# Residue changes in a 66-residue minibinder against a PqqD family protein

The only phenylalanine in the target's binding site sat on a helix, beside valines and an aspartate. Next to that helix, an exposed strand offered valines, leucines and a free backbone edge. A second greasy patch, bordered by two arginines, completed the site. The target was a PqqD family protein from Candidatus Competibacteraceae, possibly one domain of it. Structures and outcomes here were all computed, not measured, so real experiments could disagree with them.

Target sequence: MPANSLSFRLCADVRYRQIADEGIVLRQQAGEVLVLNEVGARVVALLDEGLAPPGIVARLAAEFDADPGRLAIDVAGFVAELRAAGVIEEEACS

Starting binder sequence: QNINLSEKQYEKFLQGIKERIPEILKKAKKKSPFRFARFPIEKFEEDGIIKARLRDDYMEFDVVLQ

Here is the predicted structure of the unmutated complex.
């Protein structure tokens, strides 16, 4: 297994825009829209910047003054949901 | 069901959905801090934001202005 198999990127057909504090995901090949609250929108933005889940947790903990241990659980679950929804995919090591 | 929004169509879509975001998120009940809702884009056709039409081998979606 590649050493960096936990890195993610937005799927190629996905367009993302943050409006005020919320996020709008458009999956163009599936014809599906996702609407995200503030913390969800921030996770997607950080994934789009190339951060892995541990880095995302650190950023959210600092930005939202929240417990990193609890956030790690919640972020892992949300990332799994985004992957299952076809919003993100694992980045292959090349 | 591929859609191919131009930049102008994308901006119109965003403007059309913008006023609906708070209502959409109120219906998204979750126990985690990450709340989100998923919809097929055709849902916004009923709201008058999007109009679907057939082009060749795919459906095209246009933003409809009031």
């Amino acid at each position: 297994m590649p050493a960096n198999s936990l890195s993610f990127r937005l799927c190629a057909d996905v367009r993302y825009r943050q409006i005020a504090d919320e996020g709008i995901v458009l999956r163009q090949q599936a014809g599906e829209v996702l609407v995200l609250n503030e913390v969800g929108a921030r996770v997607v933005a950080l994934l789009d910047e190339g951060l892995a889940p541990p880095g995302i947790v650190a950023r959210l903990a600092a930005e939202f003054d929240a417990d990193p241990g609890r956030l790690a659980i919640d972020v892992a679950g949300f990332v799994a949901e985004l992957r299952a929804a076809g919003v993100i995919e694992e980045e292959a090591c090349s | 069901q591929n859609i191919n929004l131009s930049e102008k169509q994308y901006e119109k879509f965003l403007q059309g959905i913008k006023e609906r975001i708070p209502e959409i998120l109120k219906k998204a009940k979750k126990k985690s801090p990450f709340r989100f809702a998923r919809f097929p884009i055709e849902k916004f056709e009923e709201d008058g934001i999007i109009k679907a039409r057939l082009r060749d081998d795919y459906m095209e979606f246009d933003v409809v202005l009031q």

The phenylalanine was F78 of the target. In the starting model, binder F34 reached it along with target V39, V43, D74 and V75. Binder strand 2, around residues 34 to 44, paired with the target strand running from G31 to N37. Binder helix 1 lay over target R15, R17, I19, I24 and V35. Each trial below altered the best design so far, called the reference.

## 1. I41→L

Binder I41, on strand 2, shared backbone hydrogen bonds with target G31 and packed against G31 and V33. The change swapped one branched aliphatic side chain for another. It was predicted to be harmless, with no real gain, and the reference stayed as it was. L41 kept the backbone pairing and the contact with V33, probably because size and greasiness were nearly conserved.

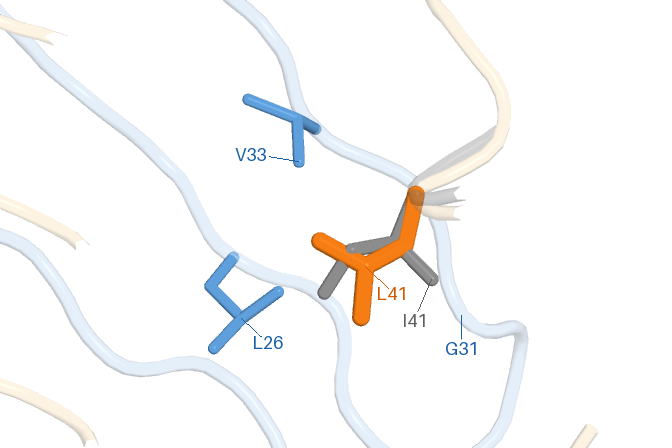
The old side chain is gray, the new one orange and the target's residues blue in this close-up of I41→L near L26, G31 and V33. Throughout, dashed lines are the polar contacts of just the one model drawn; a bond that most other predictions lack is treated as absent in the text.

## 2. L5→N/Y10→E/A37→W

Three binder positions changed together. L5, in the N-terminal loop, packed on target L26 and made a backbone hydrogen bond to R15. Y10, on helix 1, lay against R15, R17 and L26. A37, on strand 2, paired through its backbone with V35. Computed binding went down sharply, and the reference was kept. The model settled on no trustworthy arrangement, so no new contacts can be described and the loss cannot be assigned to one change.

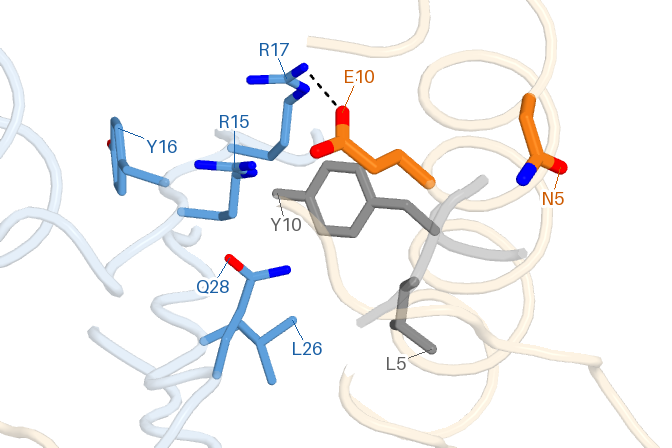
This close-up shows Y10→E and L5→N with target residues R15, Y16, R17, L26 and Q28.

## 3. S6→W/I17→M/F34→V

S6, in the N-terminal loop, only grazed target R15. I17, on helix 1, packed on I24. F34, on strand 2, filled the area formed by V39, G40, V43, L60, D74, V75 and F78. With all three changed, the design was far less likely to bind, by the model, and was set aside. Again no reliable pose emerged. Valine is much smaller than phenylalanine and not aromatic, which may have contributed, but the trial did not separate the three.

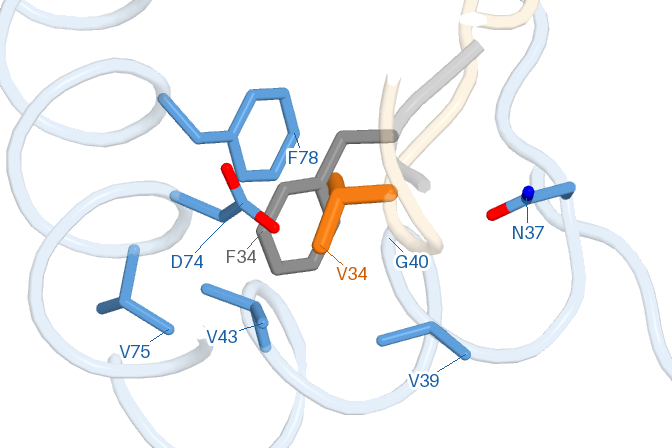
This close-up shows F34→V with target residues N37, V39, G40, V43, D74, V75 and F78.

## 4. S32→G

Binder S32, in the loop before strand 2, made only slight contact with target D74. Replacing it with glycine removed its small polar side chain. The modelled interaction got stronger, and this design became the reference. G32 still made only slight contact with D74. Elsewhere, F13 gained a contact with I24, while F34 lost L60 and F44 lost V33. These small shifts do not explain the gain.

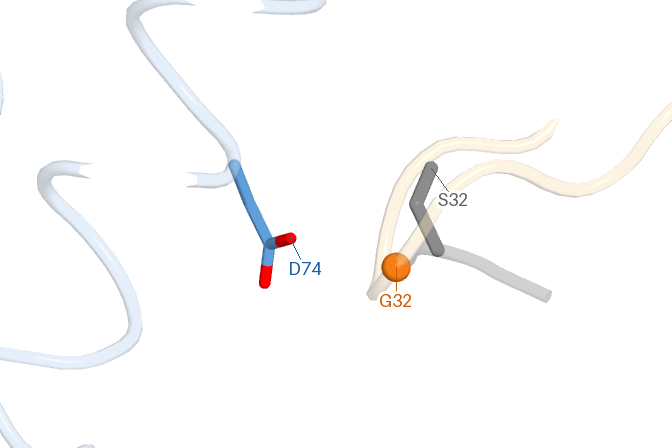
This close-up shows S32→G beside target residue D74.

## 5. F34→Y

Binder F34 packed on target V39, G40, V43, D74, V75 and F78. Tyrosine kept the ring and added a hydroxyl group. By the model, the change was less likely to bind, and the reference did not move. Y34 formed side-chain hydrogen bonds to the backbone of D74 and F78, but lost its packing on G40, V43 and V75. The polar group probably suited this largely greasy surface poorly, and the new hydrogen bonds did not make up for it.

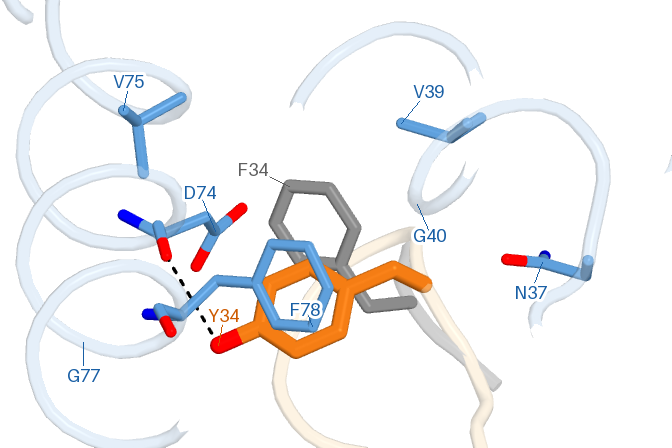
This close-up shows F34→Y with target residues N37, V39, G40, D74, V75, G77 and F78.

## 6. Q1→G/N2→P/L14→I

Q1 and N2 began the binder's N-terminal loop: Q1 brushed target Q28 to G31, and N2 packed on Q29. L14, on helix 1, packed on R17, I19 and I24. Together the changes were predicted to be helpful, and the design became the new reference. G1 now paired through its backbone with G31, P2 touched its neighbors only lightly, and I14 kept all three contacts of L14. The new pairing may have helped, but the trial did not isolate it.

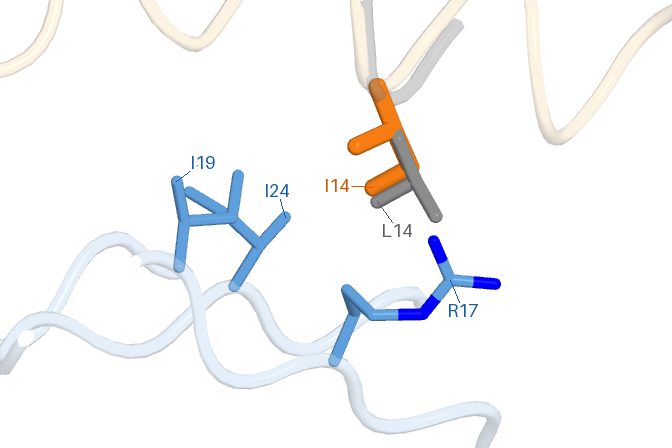
This close-up shows L14→I with target residues R17, I19 and I24.

## 7. Y10→Q/I21→M

Both positions lay on helix 1. Y10 packed on target R15, R17 and L26, and I21 on E22, I24 and V35. Computed binding fell a long way, leaving the reference in place. Q10 still touched R15 and L26 and gained a hydrogen bond to R17, while M21 kept its old contacts and added I19. The backbone hydrogen bonds from G1 to G31 and from L5 to R15 disappeared. Losing the aromatic ring at position 10 may have mattered, though I21→M came with it.

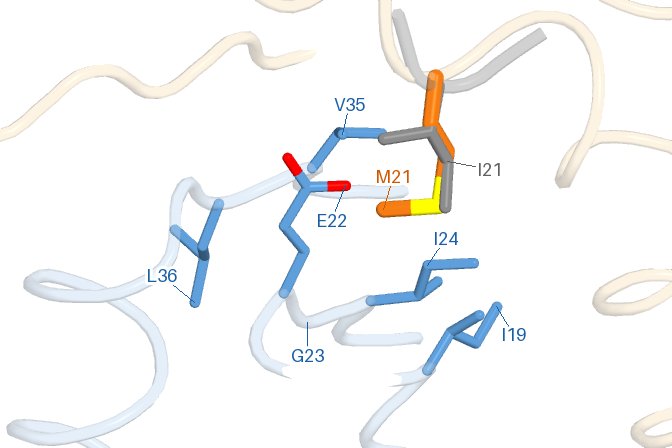
This close-up shows I21→M with target residues I19, E22, G23, I24, V35 and L36.

## 8. F39→M

Binder F39, on strand 2, packed on target V33 and shared backbone hydrogen bonds with it. Methionine is also greasy, but flexible and not aromatic. The change was predicted to be harmful, so it was not carried forward. M39 kept the backbone pairing but lost the side-chain packing on V33, and L54 lost its contact with V33 too. The aromatic ring was probably the better cover for this valine.

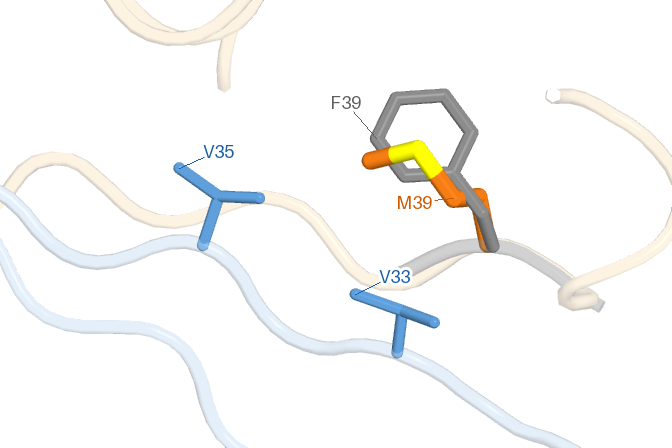
This close-up shows F39→M with target residues V33 and V35.

## 9. A37→T/L54→R

A37, on strand 2, met target V35 through backbone hydrogen bonds. L54, on strand 3, packed on V33. With threonine and arginine in their places, the modelled interaction got weaker, and the reference stood. T37 kept its backbone pairing, but R54 had no lasting contact with the target. A charged side chain probably suited V33 less well than leucine, although the two changes were not tested apart.

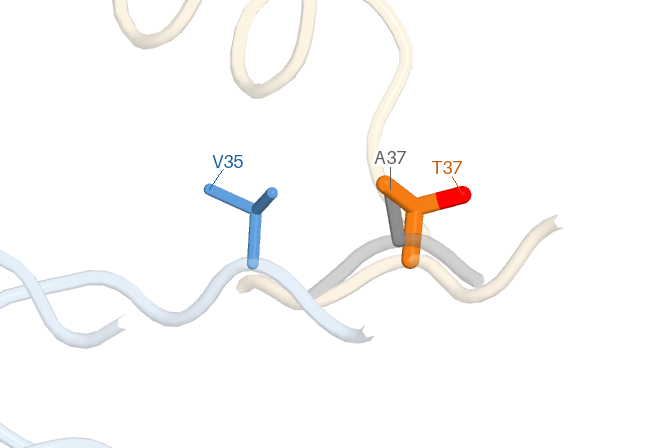
This close-up shows A37→T beside target residue V35.

## 10. L5→V/Y10→L/L25→F

L5 packed on target L26 and made a backbone hydrogen bond to R15. Y10 packed on R15, R17 and L26. L25, near the end of helix 1, touched E22, V35, L36 and N37. By the model, the triple change was much less likely to bind, and it was dropped. V5 moved its packing to Q28, L10 lost L26, and F25 kept every contact of L25. Less greasy cover over L26 may be part of the reason, but no single change can be blamed.

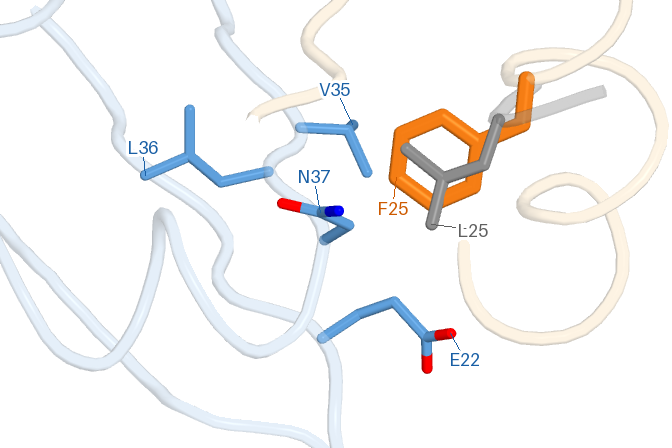
This close-up shows L25→F with target residues E22, V35, L36 and N37.

## 11. L5→Q

Here L5 changed alone, giving up its packing on target L26 for a polar side chain. The change was predicted to be strongly harmful, and the reference remained. Q5 kept no lasting contact with the target, and even the backbone hydrogen bond to R15 was gone. Nearby, G1 and I3 lost their backbone pairing with G31 and Q28. A polar side chain was probably a poor partner for L26.

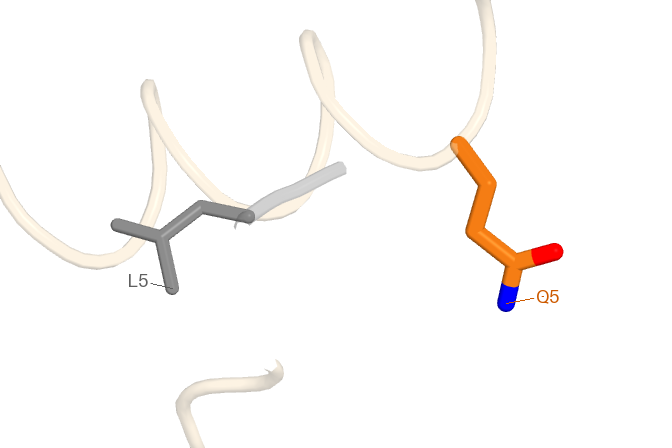
This close-up shows L5→Q with the old binder laid onto the new pose, where no target residue is close enough to be drawn.

## 12. I14→V/K31→Q

I14, on helix 1, packed on target R17, I19 and I24. K31, on strand 1, packed on G77. Computed binding dropped heavily with both changed, so the reference was retained. V14 touched only I19, while Q31 still reached G77. The shorter valine probably filled less of the space beside R17 and I24, but the loss of charge at position 31 was not ruled out.

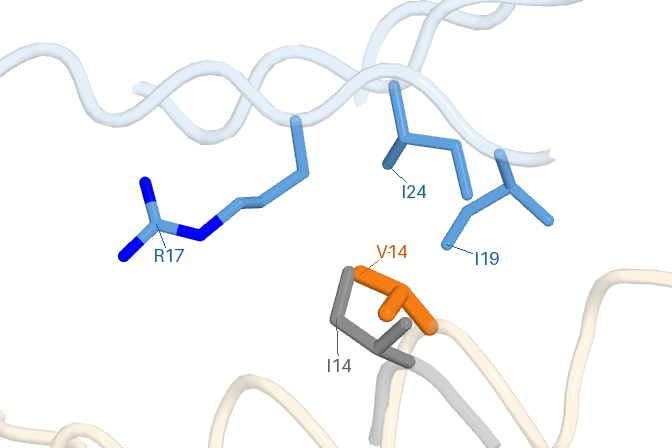
This close-up shows I14→V with target residues R17, I19 and I24.

## 13. F36→M/I41→V

F36, on strand 2, packed on target L36, F78 and E81. I41, farther along the same strand, paired with G31 and packed on G31 and E32. The pair of changes was more likely to bind, by the model, and became the reference. M36 gave up F78 but gained L34, and V41 added V33. Meanwhile L5 lost its contacts with R15 and L26. Both new side chains stayed greasy, which suits this strand, but their shares of the gain are unknown.

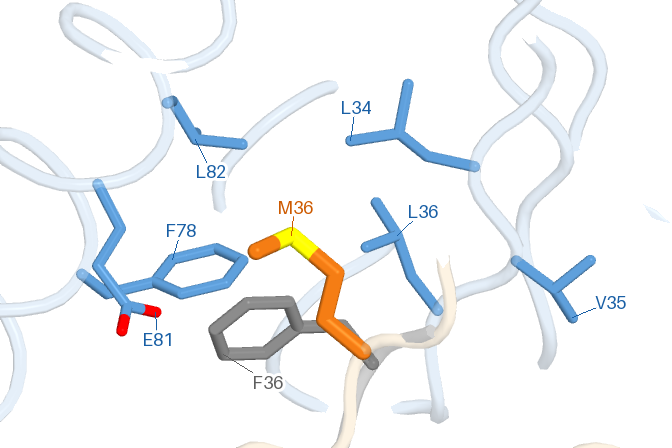
This close-up shows F36→M with target residues L34, V35, L36, F78, E81 and L82.

## 14. I17→M/I21→K/R38→L

I17 packed on target I24, and I21 on E22, I24 and V35, both from helix 1. R38, on strand 2, formed a salt bridge with E32 and packed on E32, L34 and A85, with R27's like charge nearby. The combined change weakened the modelled interaction, and the reference was unchanged. M17 kept I24. K21 gained a salt bridge with E22 but lost I24 and V35, and L38 lost the salt bridge with E32. Either loss could have contributed.

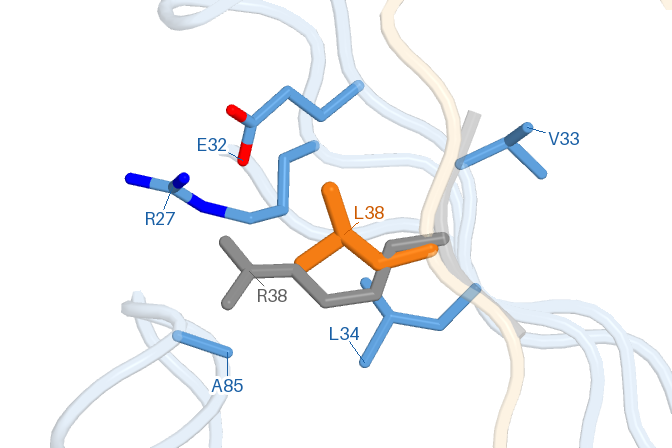
This close-up shows R38→L with target residues R27, E32, V33, L34 and A85.

## 15. R38→M

This time R38 changed alone, from a positive side chain to a neutral, greasy one. By the model, the design was far less likely to bind, and it was not adopted. M38 still packed on target E32 and L34, but lost A85 and the salt bridge with E32. The missing positive charge opposite E32 is the likeliest reason, even though the change also removed the like charge near R27.

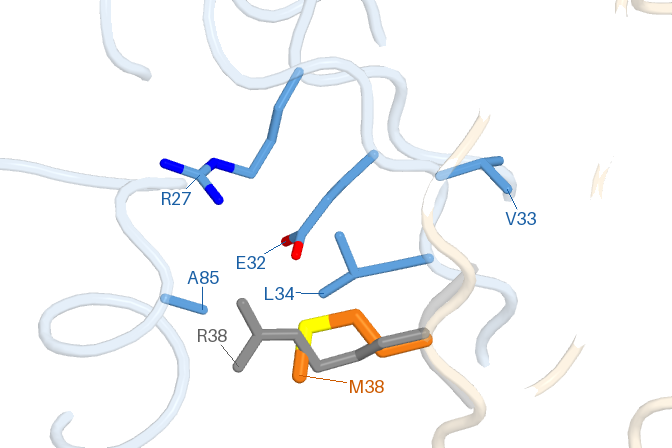
This close-up shows R38→M with target residues R27, E32, V33, L34 and A85.

## 16. R35→H

Binder R35, on strand 2, met target N37 through backbone hydrogen bonds and packing. Histidine offered a smaller side chain there. Computed binding held level, and the reference was kept. H35 preserved every contact with N37, probably because much of the interaction came from the backbone.

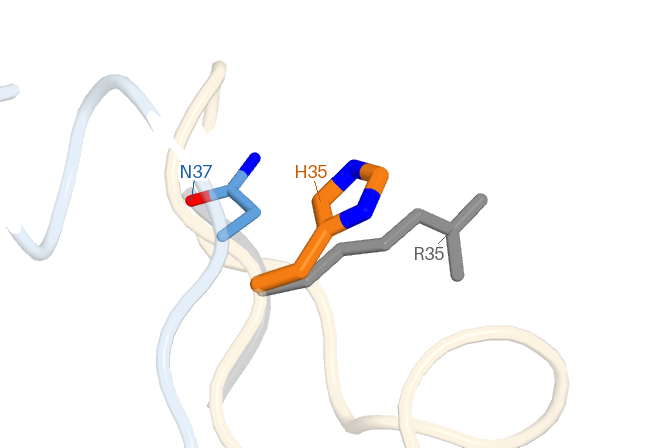
This close-up shows R35→H beside target residue N37.

## 17. I3→R/E11→R/F13→Q

I3, in the N-terminal loop, paired with target Q28 and packed on Q28 and G31. E11, on helix 1, formed a salt bridge with R17. F13, also on helix 1, packed on L26 and V33. Changing all three was predicted to be severely harmful, and the reference survived. None of the new residues held a lasting contact. Putting a positive charge at position 11, facing R17, probably caused repulsion, but the other two losses cannot be separated from it.

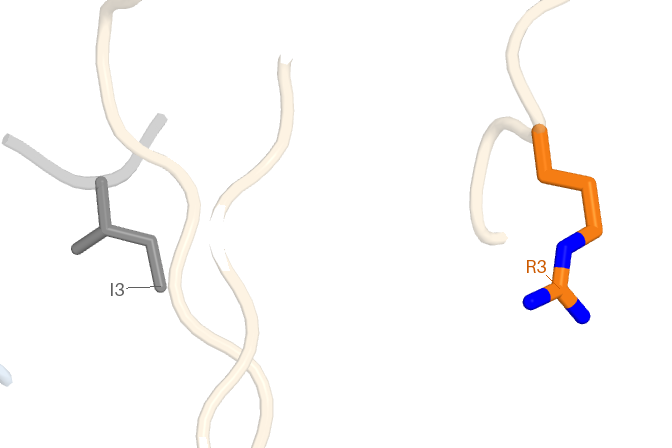
This close-up shows I3→R with the old binder laid onto the new pose, where no target residue is close enough to be drawn.

## 18. P2→T

Binder P2 packed on target Q29 near the start of the N-terminal loop. Threonine brought a polar side chain. The change was predicted to be neutral, so the reference was not replaced. T2 formed hydrogen bonds with the backbone of Q29, using both its own backbone and its side chain. The new bonds probably did little more than replace the lost packing.

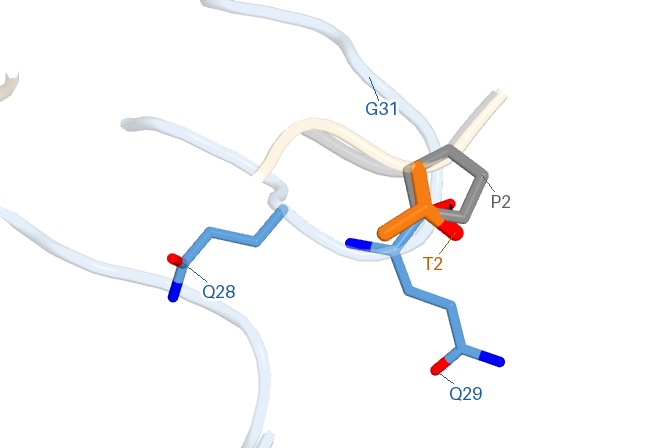
This close-up shows P2→T with target residues Q28, Q29 and G31.

## The best design

The best design was the reference set in trial 13. It carried Q1→G, N2→P, L14→I, S32→G, F36→M and I41→V, and by the model it was far more likely to bind than the starting design.

Final binder sequence: GPINLSEKQYEKFIQGIKERIPEILKKAKKKGPFRMARFPVEKFEEDGIIKARLRDDYMEFDVVLQ

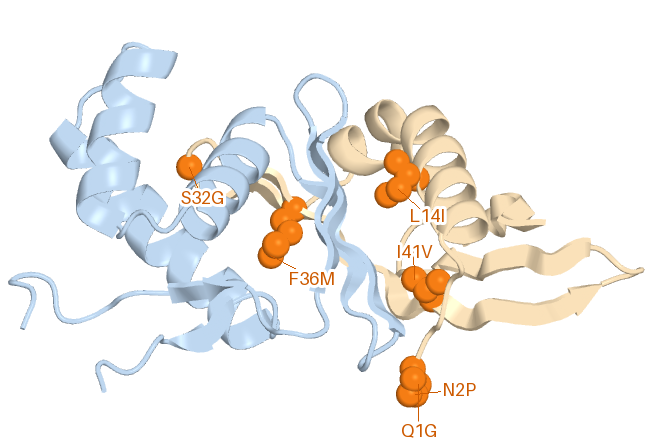
The whole final complex is shown with the target in pale blue, the binder in pale orange and the side chains that differ from the start as orange spheres.

## What this target wants from a binder

The predictions favored a greasy, aromatic side chain at position 34, against target V39, V43, V75 and F78. Tyrosine there was worse on its own, and valine failed only in company. Position 39 also favored phenylalanine over methionine, against V33. Position 38 favored arginine, whose charge matches E32: methionine alone was much worse, and leucine was part of a losing combination.

On helix 1, leucine or isoleucine at position 14 suited R17, I19 and I24, while valine appeared only in a losing pair. Every replacement of Y10 came in a losing combination, so keeping tyrosine is sensible but unproven. Keeping E11 opposite R17 is likewise sound by charge, but was never tested alone.

At position 5, glutamine alone was strongly harmful, which argues for leucine. Yet the final model gained even as L5 lost its steady contacts, so its role is not fully explained. Positions 2, 35 and 41 were more forgiving: threonine, histidine and leucine there changed little.

Above all, the predictions favored keeping strand 2 paired with the target's exposed edge. They advised against polar groups on its greasy patches and against removing the positive charge facing E32.